# Side-chain replacements in a minibinder against a pyridoxamine 5'-phosphate oxidase family protein

Target sequence: MPLPKHVQDLFNDFSAVKVLATKTGDLLHVIPVGSMCAPDVNTIALASVFMRETHENLVRARETGEKVSTLVVKASPREMLFLGYQVRCKVKGFETSGPIYENISEALRGMGLKVNGVWILEPLEVYDQSPGPNVGKRIA

Starting binder sequence: GEADKIVQSLIKNLREAFEKYKDDLTDTEKEVFVFLLILSVGLLKEFIKEAGETEEGFKAAREFMEMLIKAVEEYLKTAAEYNKEAREQ

Co-folded model of the target and the binder:
């Protein structure tokens, strides 16, 4: 399911907050992931720098087909702008080479961060979480 | 240019703070730092665009940068002190 362009743009905005939710059995594990981005409309990617539990949850989700969830939000109260989108994804793989890995690694290396690899997620369902008439609705 | 120097100063100061505390942080706390570093860079770049690349804008950006550094370092210090206290029990 391709991301709407404005959702992709928000994932690529580093001033937006990105969150990943994964499962360990019936428990939920939720973390912020600053590196989360959308290199194209069919892909959400995020870097593994110091991940452990989240990494293990993503490995298991890849093997079982269990979905994971992402959230991107940005609040600019001065501009009266509040945006939020939830994207449910399947886990496609973990890359340690290739153009997505290289682009994310280069960006984070500029901040002094060594990337161990990049998780590749496929968007399945997109929900609007912005205040307004579409809040809670599926939009792709 | 001056915008780049300010952003690099933020990165340098945050990395130095991280190195000071990292041995007392859990892996989860280290990932929170990665999140805070990336977010801080994004917020500072956006601030500079909005404030303008003028003498007054850069002064405001440096003040904002100092606020970001203090906030992130306080997080690191608090997490590290909590972990050291728990370990010494």
């Amino acid at each position: 399911m391709p991301l709407p362009k404005h959702v992709q743009d928000l994932f690529n905005d580093f001033s937006a907050v990105k969150v990943l939710a994964t499962k360990t059995g019936d428990l939920l594990h939720v973390i912020p992931v600053g590196s989360m981005c959308a290199p194209d409309v069919n892909t959400i990617a995020l870097a593994s720098v110091f991940m452990r539990e989240t990494h293990e949850n993503l490995v298991r989700a890849r093997e079982t087909g269990e979905k994971v969830s992402t959230l991107v939000v940005k609040a600019s109260p001065r501009e009266m702008l509040f945006l939020g989108y939830q994207v449910r994804c399947k886990v496609k793989g973990f890359e340690t080479s290739g153009p997505i890995y290289e682009n994310i690694s280069e960006a984070l290396r500029g901040m002094g961060l060594k990337v161990n690899g990049v998780w590749i997620l496929e968007p399945l369902e997109v929900y609007d979480q912005s205040p307004g008439p579409n809040v809670g609705k599926r939009i792709a | 240019g001056e915008a780049d120097k300010i952003v690099q100063s933020l990165i340098k100061n945050l990395r130095e703070a991280f190195e000071k505390y990292k041995d007392d942080l859990t892996d989860t706390e280290k990932e929170v730092f990665v999140f805070l570093l990336i977010l801080s860079v994004g917020l500072l770049k956006e601030f500079i665009k909005e404030a303008g690349e003028t003498e007054e804008g850069f002064k405001a950006a440096r003040e904002f940068m100092e606020m970001l550094i203090k906030a992130v370092e306080e997080y690191l210090k608090t997490a590290a002190e909590y972990n050291k206290e728990a370990r010494e029990q």

The target is a pyridoxamine 5'-phosphate oxidase family protein from a Candidatus Bathyarchaeota archaeon. The site consists largely of loops, including target residues Phe14 and Ser15, Pro32 to Ser35, and Val49 to Arg52, alongside a nonpolar patch formed by Leu108, Met111 and Leu113. The 89-residue binder meets it mainly through helix 2, with support from helix 1.

All structures and outcomes here are computed, and only experiments could confirm them. Each round alters the baseline, meaning the best design so far, and is judged against it.

## Round 1: E31L and L39F

The predicted call on E31L with L39F is worse. In helix 2, the binder's Glu31 hydrogen-bonds to the backbone of target Val49, Phe50 and Met51. Leucine cannot make those bonds and touches target Ile31 instead, while binder Val34 loses contact with target Val49. The new Phe39 keeps leucine's target partners, Ser15 and Val17, so the lost carboxylate is the likelier cause.

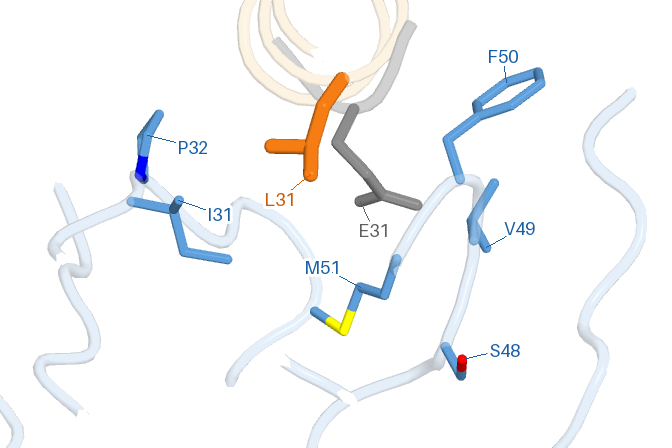
E31L, with the old side chain in gray, the new one in orange, and target residues including Ile31, Val49, Phe50 and Met51 in blue. Throughout, dashed lines are the polar contacts of just the one model drawn; the text goes by what most predictions agree on, which may be fewer bonds.

## Round 2: E31W and E46R

Against the baseline, E31W and E46R are predicted to make a far poorer binder. Tryptophan removes the carboxylate at 31. Further along helix 2, arginine puts a positive charge where Glu46 forms a salt bridge with target Lys74 and a hydrogen bond with Ser15. Either could be costly, but the variant cannot be placed reliably, so its contacts are unknown.

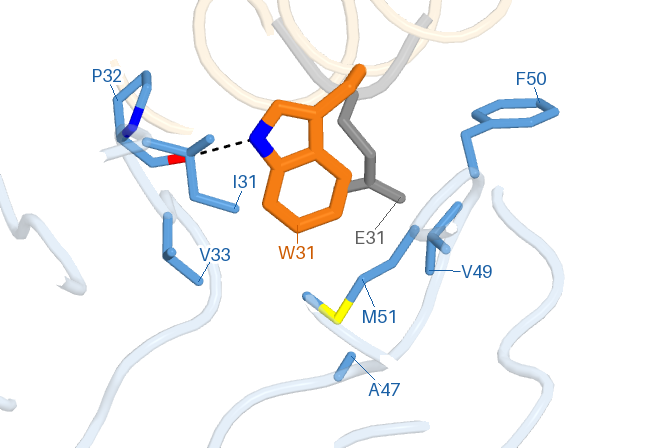
E31W near target Pro32, Val49, Phe50 and Met51.

## Round 3: K30V and E31I

With K30V and E31I in place, the binder is expected to bind far worse, and its position becomes uncertain. In the baseline, Lys30 lies against target Phe50, on the loop that Glu31 holds. Isoleucine's side chain cannot hydrogen-bond, and adjacent beta-branched residues may also weaken the helix.

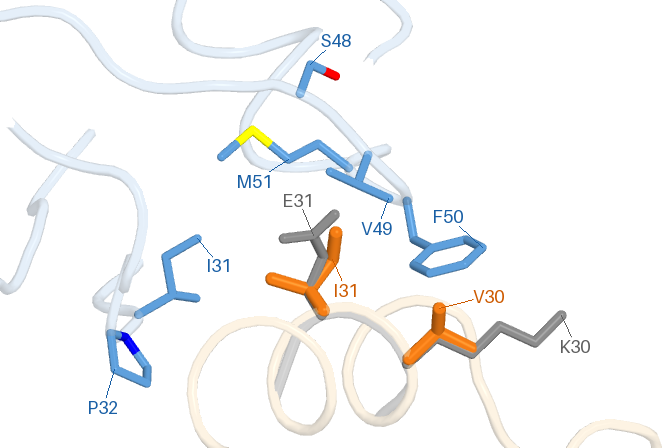
K30V and E31I, laid onto the earlier design's pose, beside target Val49, Phe50 and Met51.

## Round 4: F18Y and L43F

With F18Y and L43F, the modelled grip is weaker. Phe18 of binder helix 1 rests against target Phe50, which tyrosine only grazes, and Glu31 loses its bond to the backbone of target Met51. Position 43 meets target Ser15 with either side chain. The added hydroxyl may unsettle the fit around Phe50, though the replacements are not tested separately.

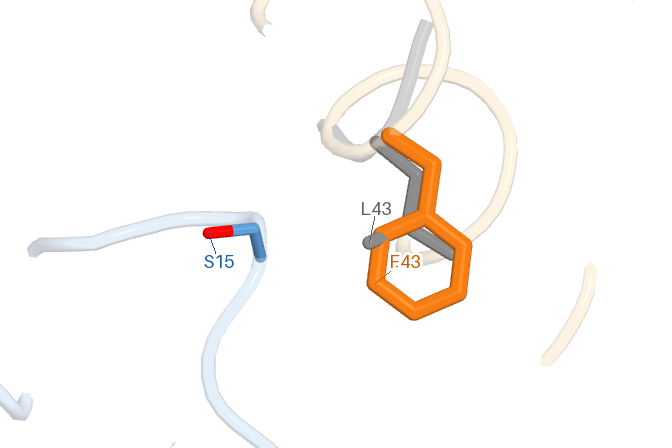
L43F beside target Ser15.

## Round 5: F18W and V41F

Following F18W and V41F, the binder is predicted to bind about as tightly as the baseline. Tryptophan preserves the contact with target Phe50, and Phe41 in helix 2 adds target Phe14 to valine's contact with Met111. There seems to be room for larger rings, but the extra contact brings no net gain, and neither replacement is kept.

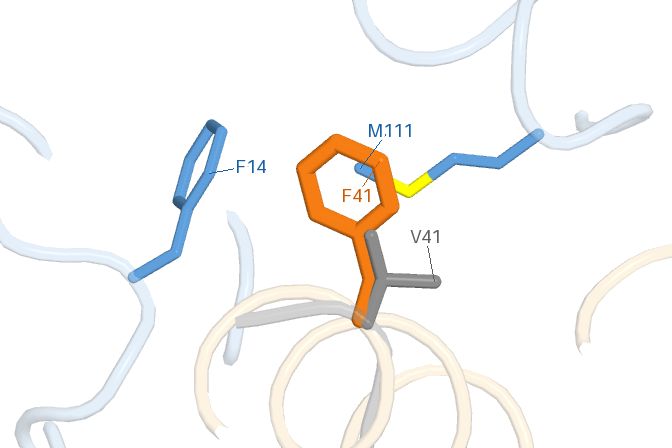
V41F with target Phe14 and Met111.

## Round 6: I38A and L39M

For I38A with L39M, the computed verdict is far worse. Binder Ile38 sits at the heart of the interface, touching target Phe14, Gly34, Ser35, Leu108, Met111 and Leu113, while Leu39 meets target Ser15 and Val17. No dependable bound structure emerges. Methionine retains much of leucine's character, so the hollow that alanine would leave is the stronger suspect.

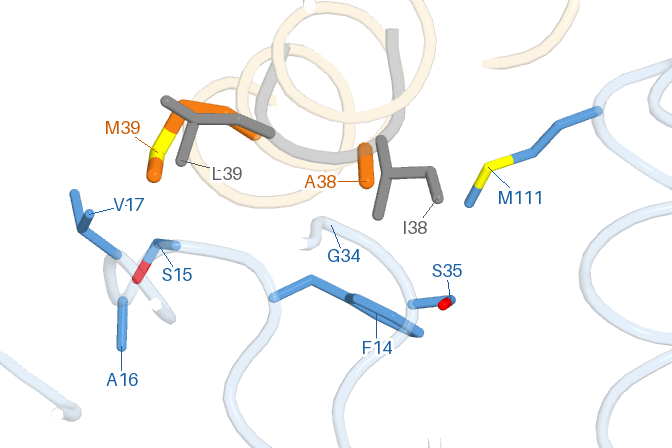
I38A and L39M among target Phe14, Ser15, Val17, Gly34 and Met111.

## Round 7: K30M and E31K

Compared with the baseline, K30M and E31K give a much poorer binder in the prediction, with no trustworthy placement. Methionine could plausibly imitate Lys30's contact with target Phe50. Lysine at 31, however, offers a hydrogen-bond donor to backbone NH groups that need an acceptor.

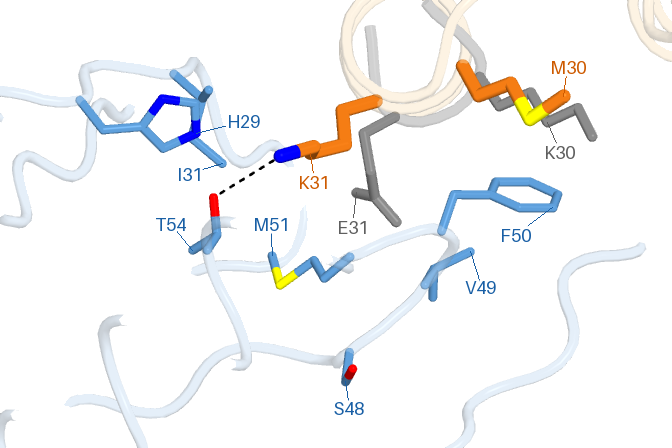
K30M and E31K near target Val49, Phe50 and Met51.

## Round 8: K30P and I38L

Carrying K30P and I38L, the binder is expected to bind less well. Leu38 still reaches target Gly34, Ser35 and Met111, but loses Phe14, Leu108 and Leu113. Because leucine and isoleucine are isomers, this suggests that shape matters as well as size. Pro30 stays against target Phe50, although proline may strain the helix.

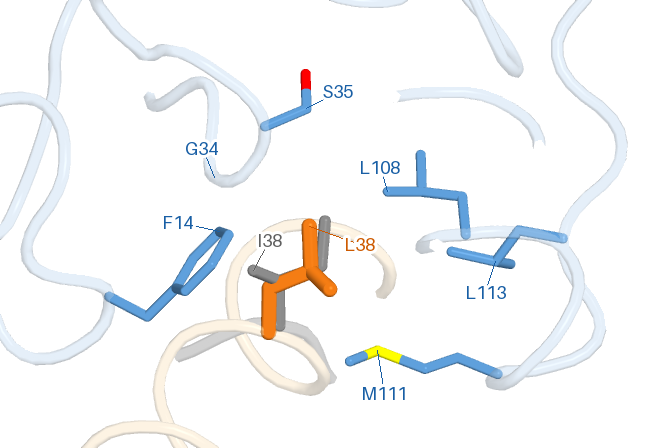
I38L amid target Phe14, Gly34, Ser35, Leu108, Met111 and Leu113.

## Round 9: F35I and I38Y

With F35I and I38Y, the binder's predicted hold is far weaker. Phe35 of helix 2 normally covers target Val17 and Pro32, which the shorter isoleucine may not reach. Tyrosine may be too bulky and polar for the space Ile38 fills. The modelled complex is too uncertain to check either idea.

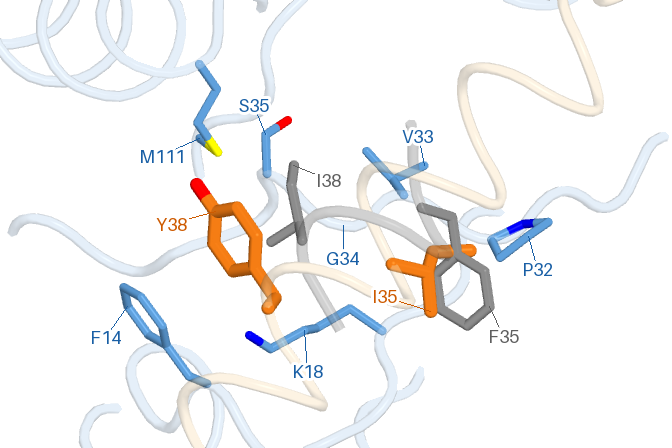
F35I and I38Y near target Phe14, Pro32, Gly34 and Met111.

## Round 10: E31M and G42L

After E31M and G42L, binding is computed to be much less tight, and the binder has no well-defined position. Methionine cannot reproduce Glu31's hydrogen bonds. Gly42 in helix 2 just brushes target Phe14 and Ser15, so a leucine there might crowd that loop.

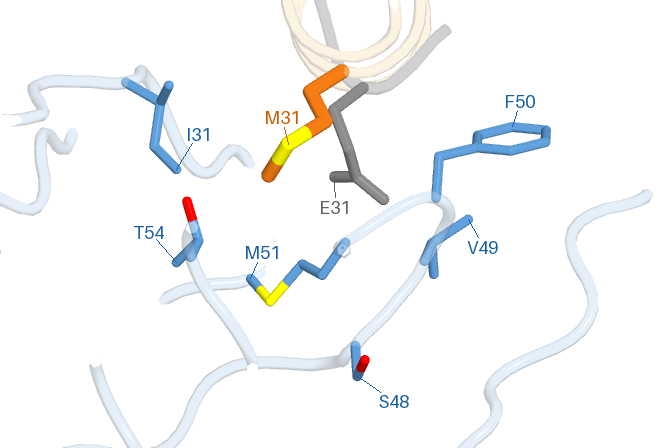
E31M beside target Ser48, Val49, Phe50 and Met51.

## Round 11: I11N and V34E

The prediction for I11N with V34E comes out worse. Asn11 in helix 1 retains isoleucine's contact with target Met111, while Glu34 keeps valine's target partners Val49 and Phe50 but loses Leu113. Binder Glu31 trades its backbone bonds to target Phe50 and Met51 for one to Arg52, against which binder Asp27 now rests. Glu46 also loses its bond to target Ser15. Polar groups on these nonpolar surfaces appear to disturb the wider interface.

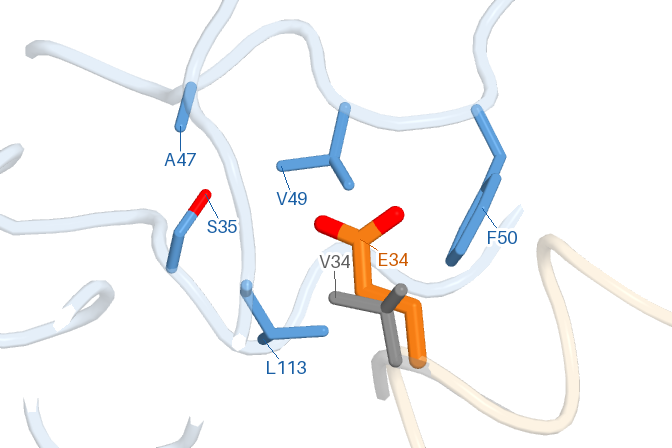
V34E with target Val49, Phe50 and Leu113.

## Round 12: I11L and L37V

Relative to the baseline, I11L and L37V are predicted to leave a poorer binder. Both positions still touch target Met111, but the shorter Val37 in helix 2 no longer reaches Leu113, and binder Arg15 loses contact with target Gly112. Thinner coverage of this patch may explain the decline.

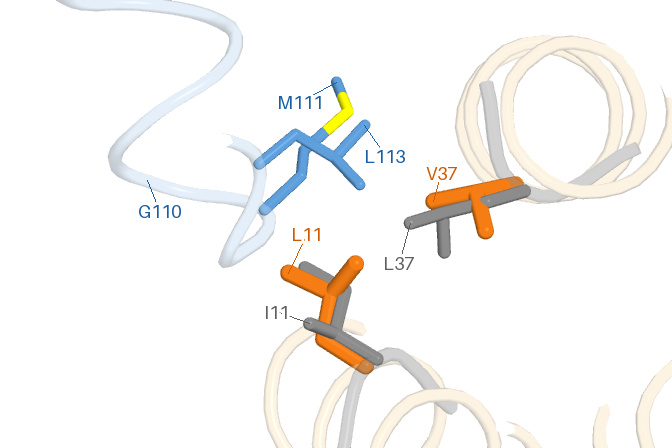
I11L and L37V near target Gly110, Met111 and Leu113.

## Round 13: E31L and F35W

With E31L and F35W installed, the binder is expected to bind far worse, and its new contacts cannot be assigned. Leucine again forfeits Glu31's backbone bonds. The drop is larger than in round 1, which shares E31L, hinting that tryptophan fits poorly where Phe35 meets target Val17 and Pro32.

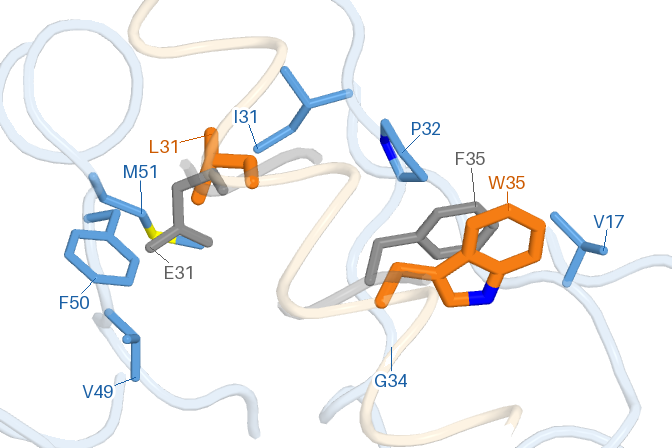
E31L and F35W with target Val17, Pro32, Val49, Phe50 and Met51.

## Round 14: R15Q and T28E

With R15Q and T28E, the modelled binder grips the target better. Arg15 in helix 1 simply leans on target Gly112. Glutamine keeps that contact and adds hydrogen bonds to the backbone of Met111 and Gly112, a role suited to an amide that can both donate and accept. Position 28 in helix 2 has no lasting target contact before or after, so Gln15 is the likelier contributor, though this is not isolated. Both replacements enter the baseline.

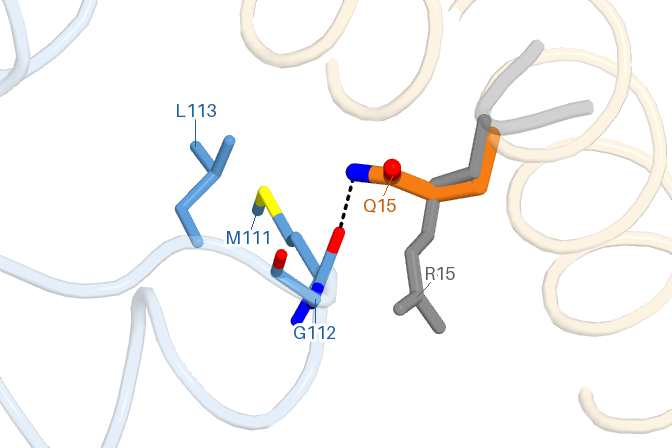
R15Q beside target Met111, Gly112 and Leu113.

## Round 15: L37F and L39F

Following L37F and L39F, the binder is predicted to bind less tightly than the new baseline. The rings keep the leucines' target partners: Met111 and Leu113 for position 37, Ser15 and Val17 for 39. Yet Gln15 loses its backbone bond to target Gly112, and Glu31 its bond to target Val49. The extra bulk may nudge these polar groups out of alignment.

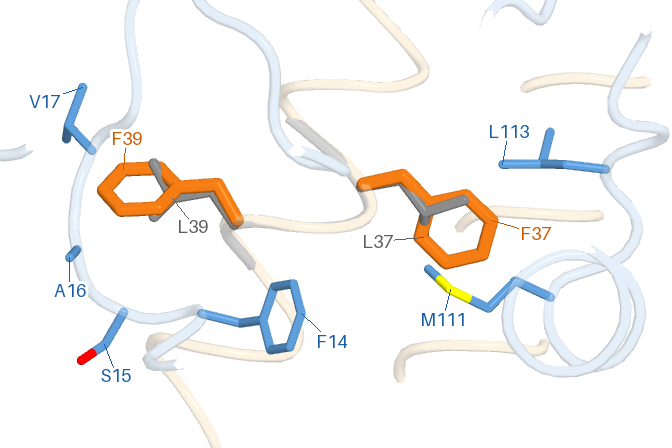
L37F and L39F with target Ser15, Val17, Met111 and Leu113.

## Round 16: A3G and E50K

The computed call on A3G with E50K is better. Binder Glu50 in helix 2 makes no stable contact, and in the starting design it lies near the similarly negative target Glu79. Lysine forms a salt bridge with that residue, plausibly turning repulsion into attraction. Position 3 in helix 1 has no persistent contact as alanine or glycine, though an indirect effect is possible. Both replacements are kept.

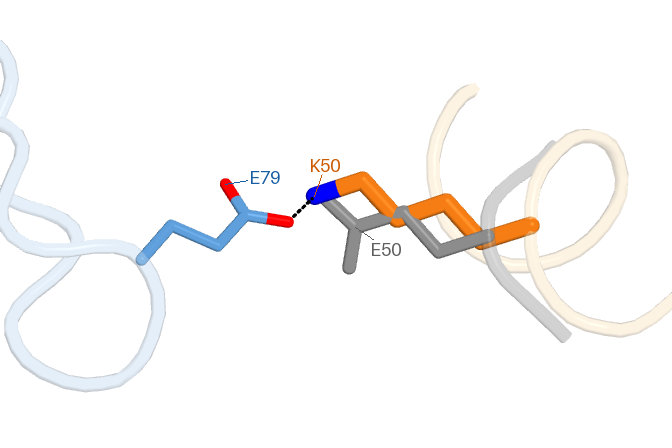
E50K with target Glu79.

## The design with A3G, R15Q, T28E and E50K

The best design overall comes from round 16. It is predicted to bind far better than the start, and its interface is modelled with confidence.

Final binder sequence: GEGDKIVQSLIKNLQEAFEKYKDDLTDEEKEVFVFLLILSVGLLKEFIKKAGETEEGFKAAREFMEMLIKAVEEYLKTAAEYNKEAREQ

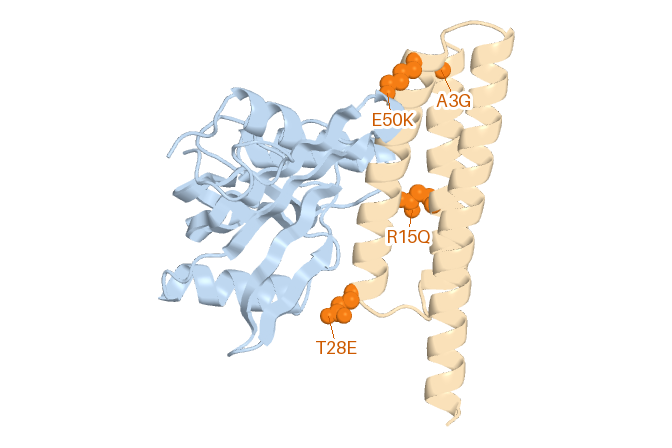
The whole final complex, with the target in pale blue, the binder in pale orange, and side chains that differ from the start as orange spheres.

## What this target wants from a binder

The predictions favor a closely fitted nonpolar core flanked by polar side chains that reach the target's backbone. Since replacements come in pairs, preferences at single positions remain inferences.

The binder's core centers on isoleucine at 38, supported by Val34, Phe35, Leu37 and Leu39. On one side, glutamate at 31 holds the backbone of target Val49 to Met51, and every variant lacking it fares worse. On another, glutamine at 15 suits the backbone of target Met111 and Gly112. At the rim, the favored design pairs opposite charges: binder Asp27 with target Arg52, Glu46 with Lys74, and Lys50 with Glu79.

The predictions argue against removing the carboxylate at 31, reshaping 38, or putting a charge at 34. Extra bulk appears tolerated with tryptophan at 18 and phenylalanine at 41, but phenylalanines at both 37 and 39 are disfavored, apparently because they cost hydrogen bonds to the target's backbone.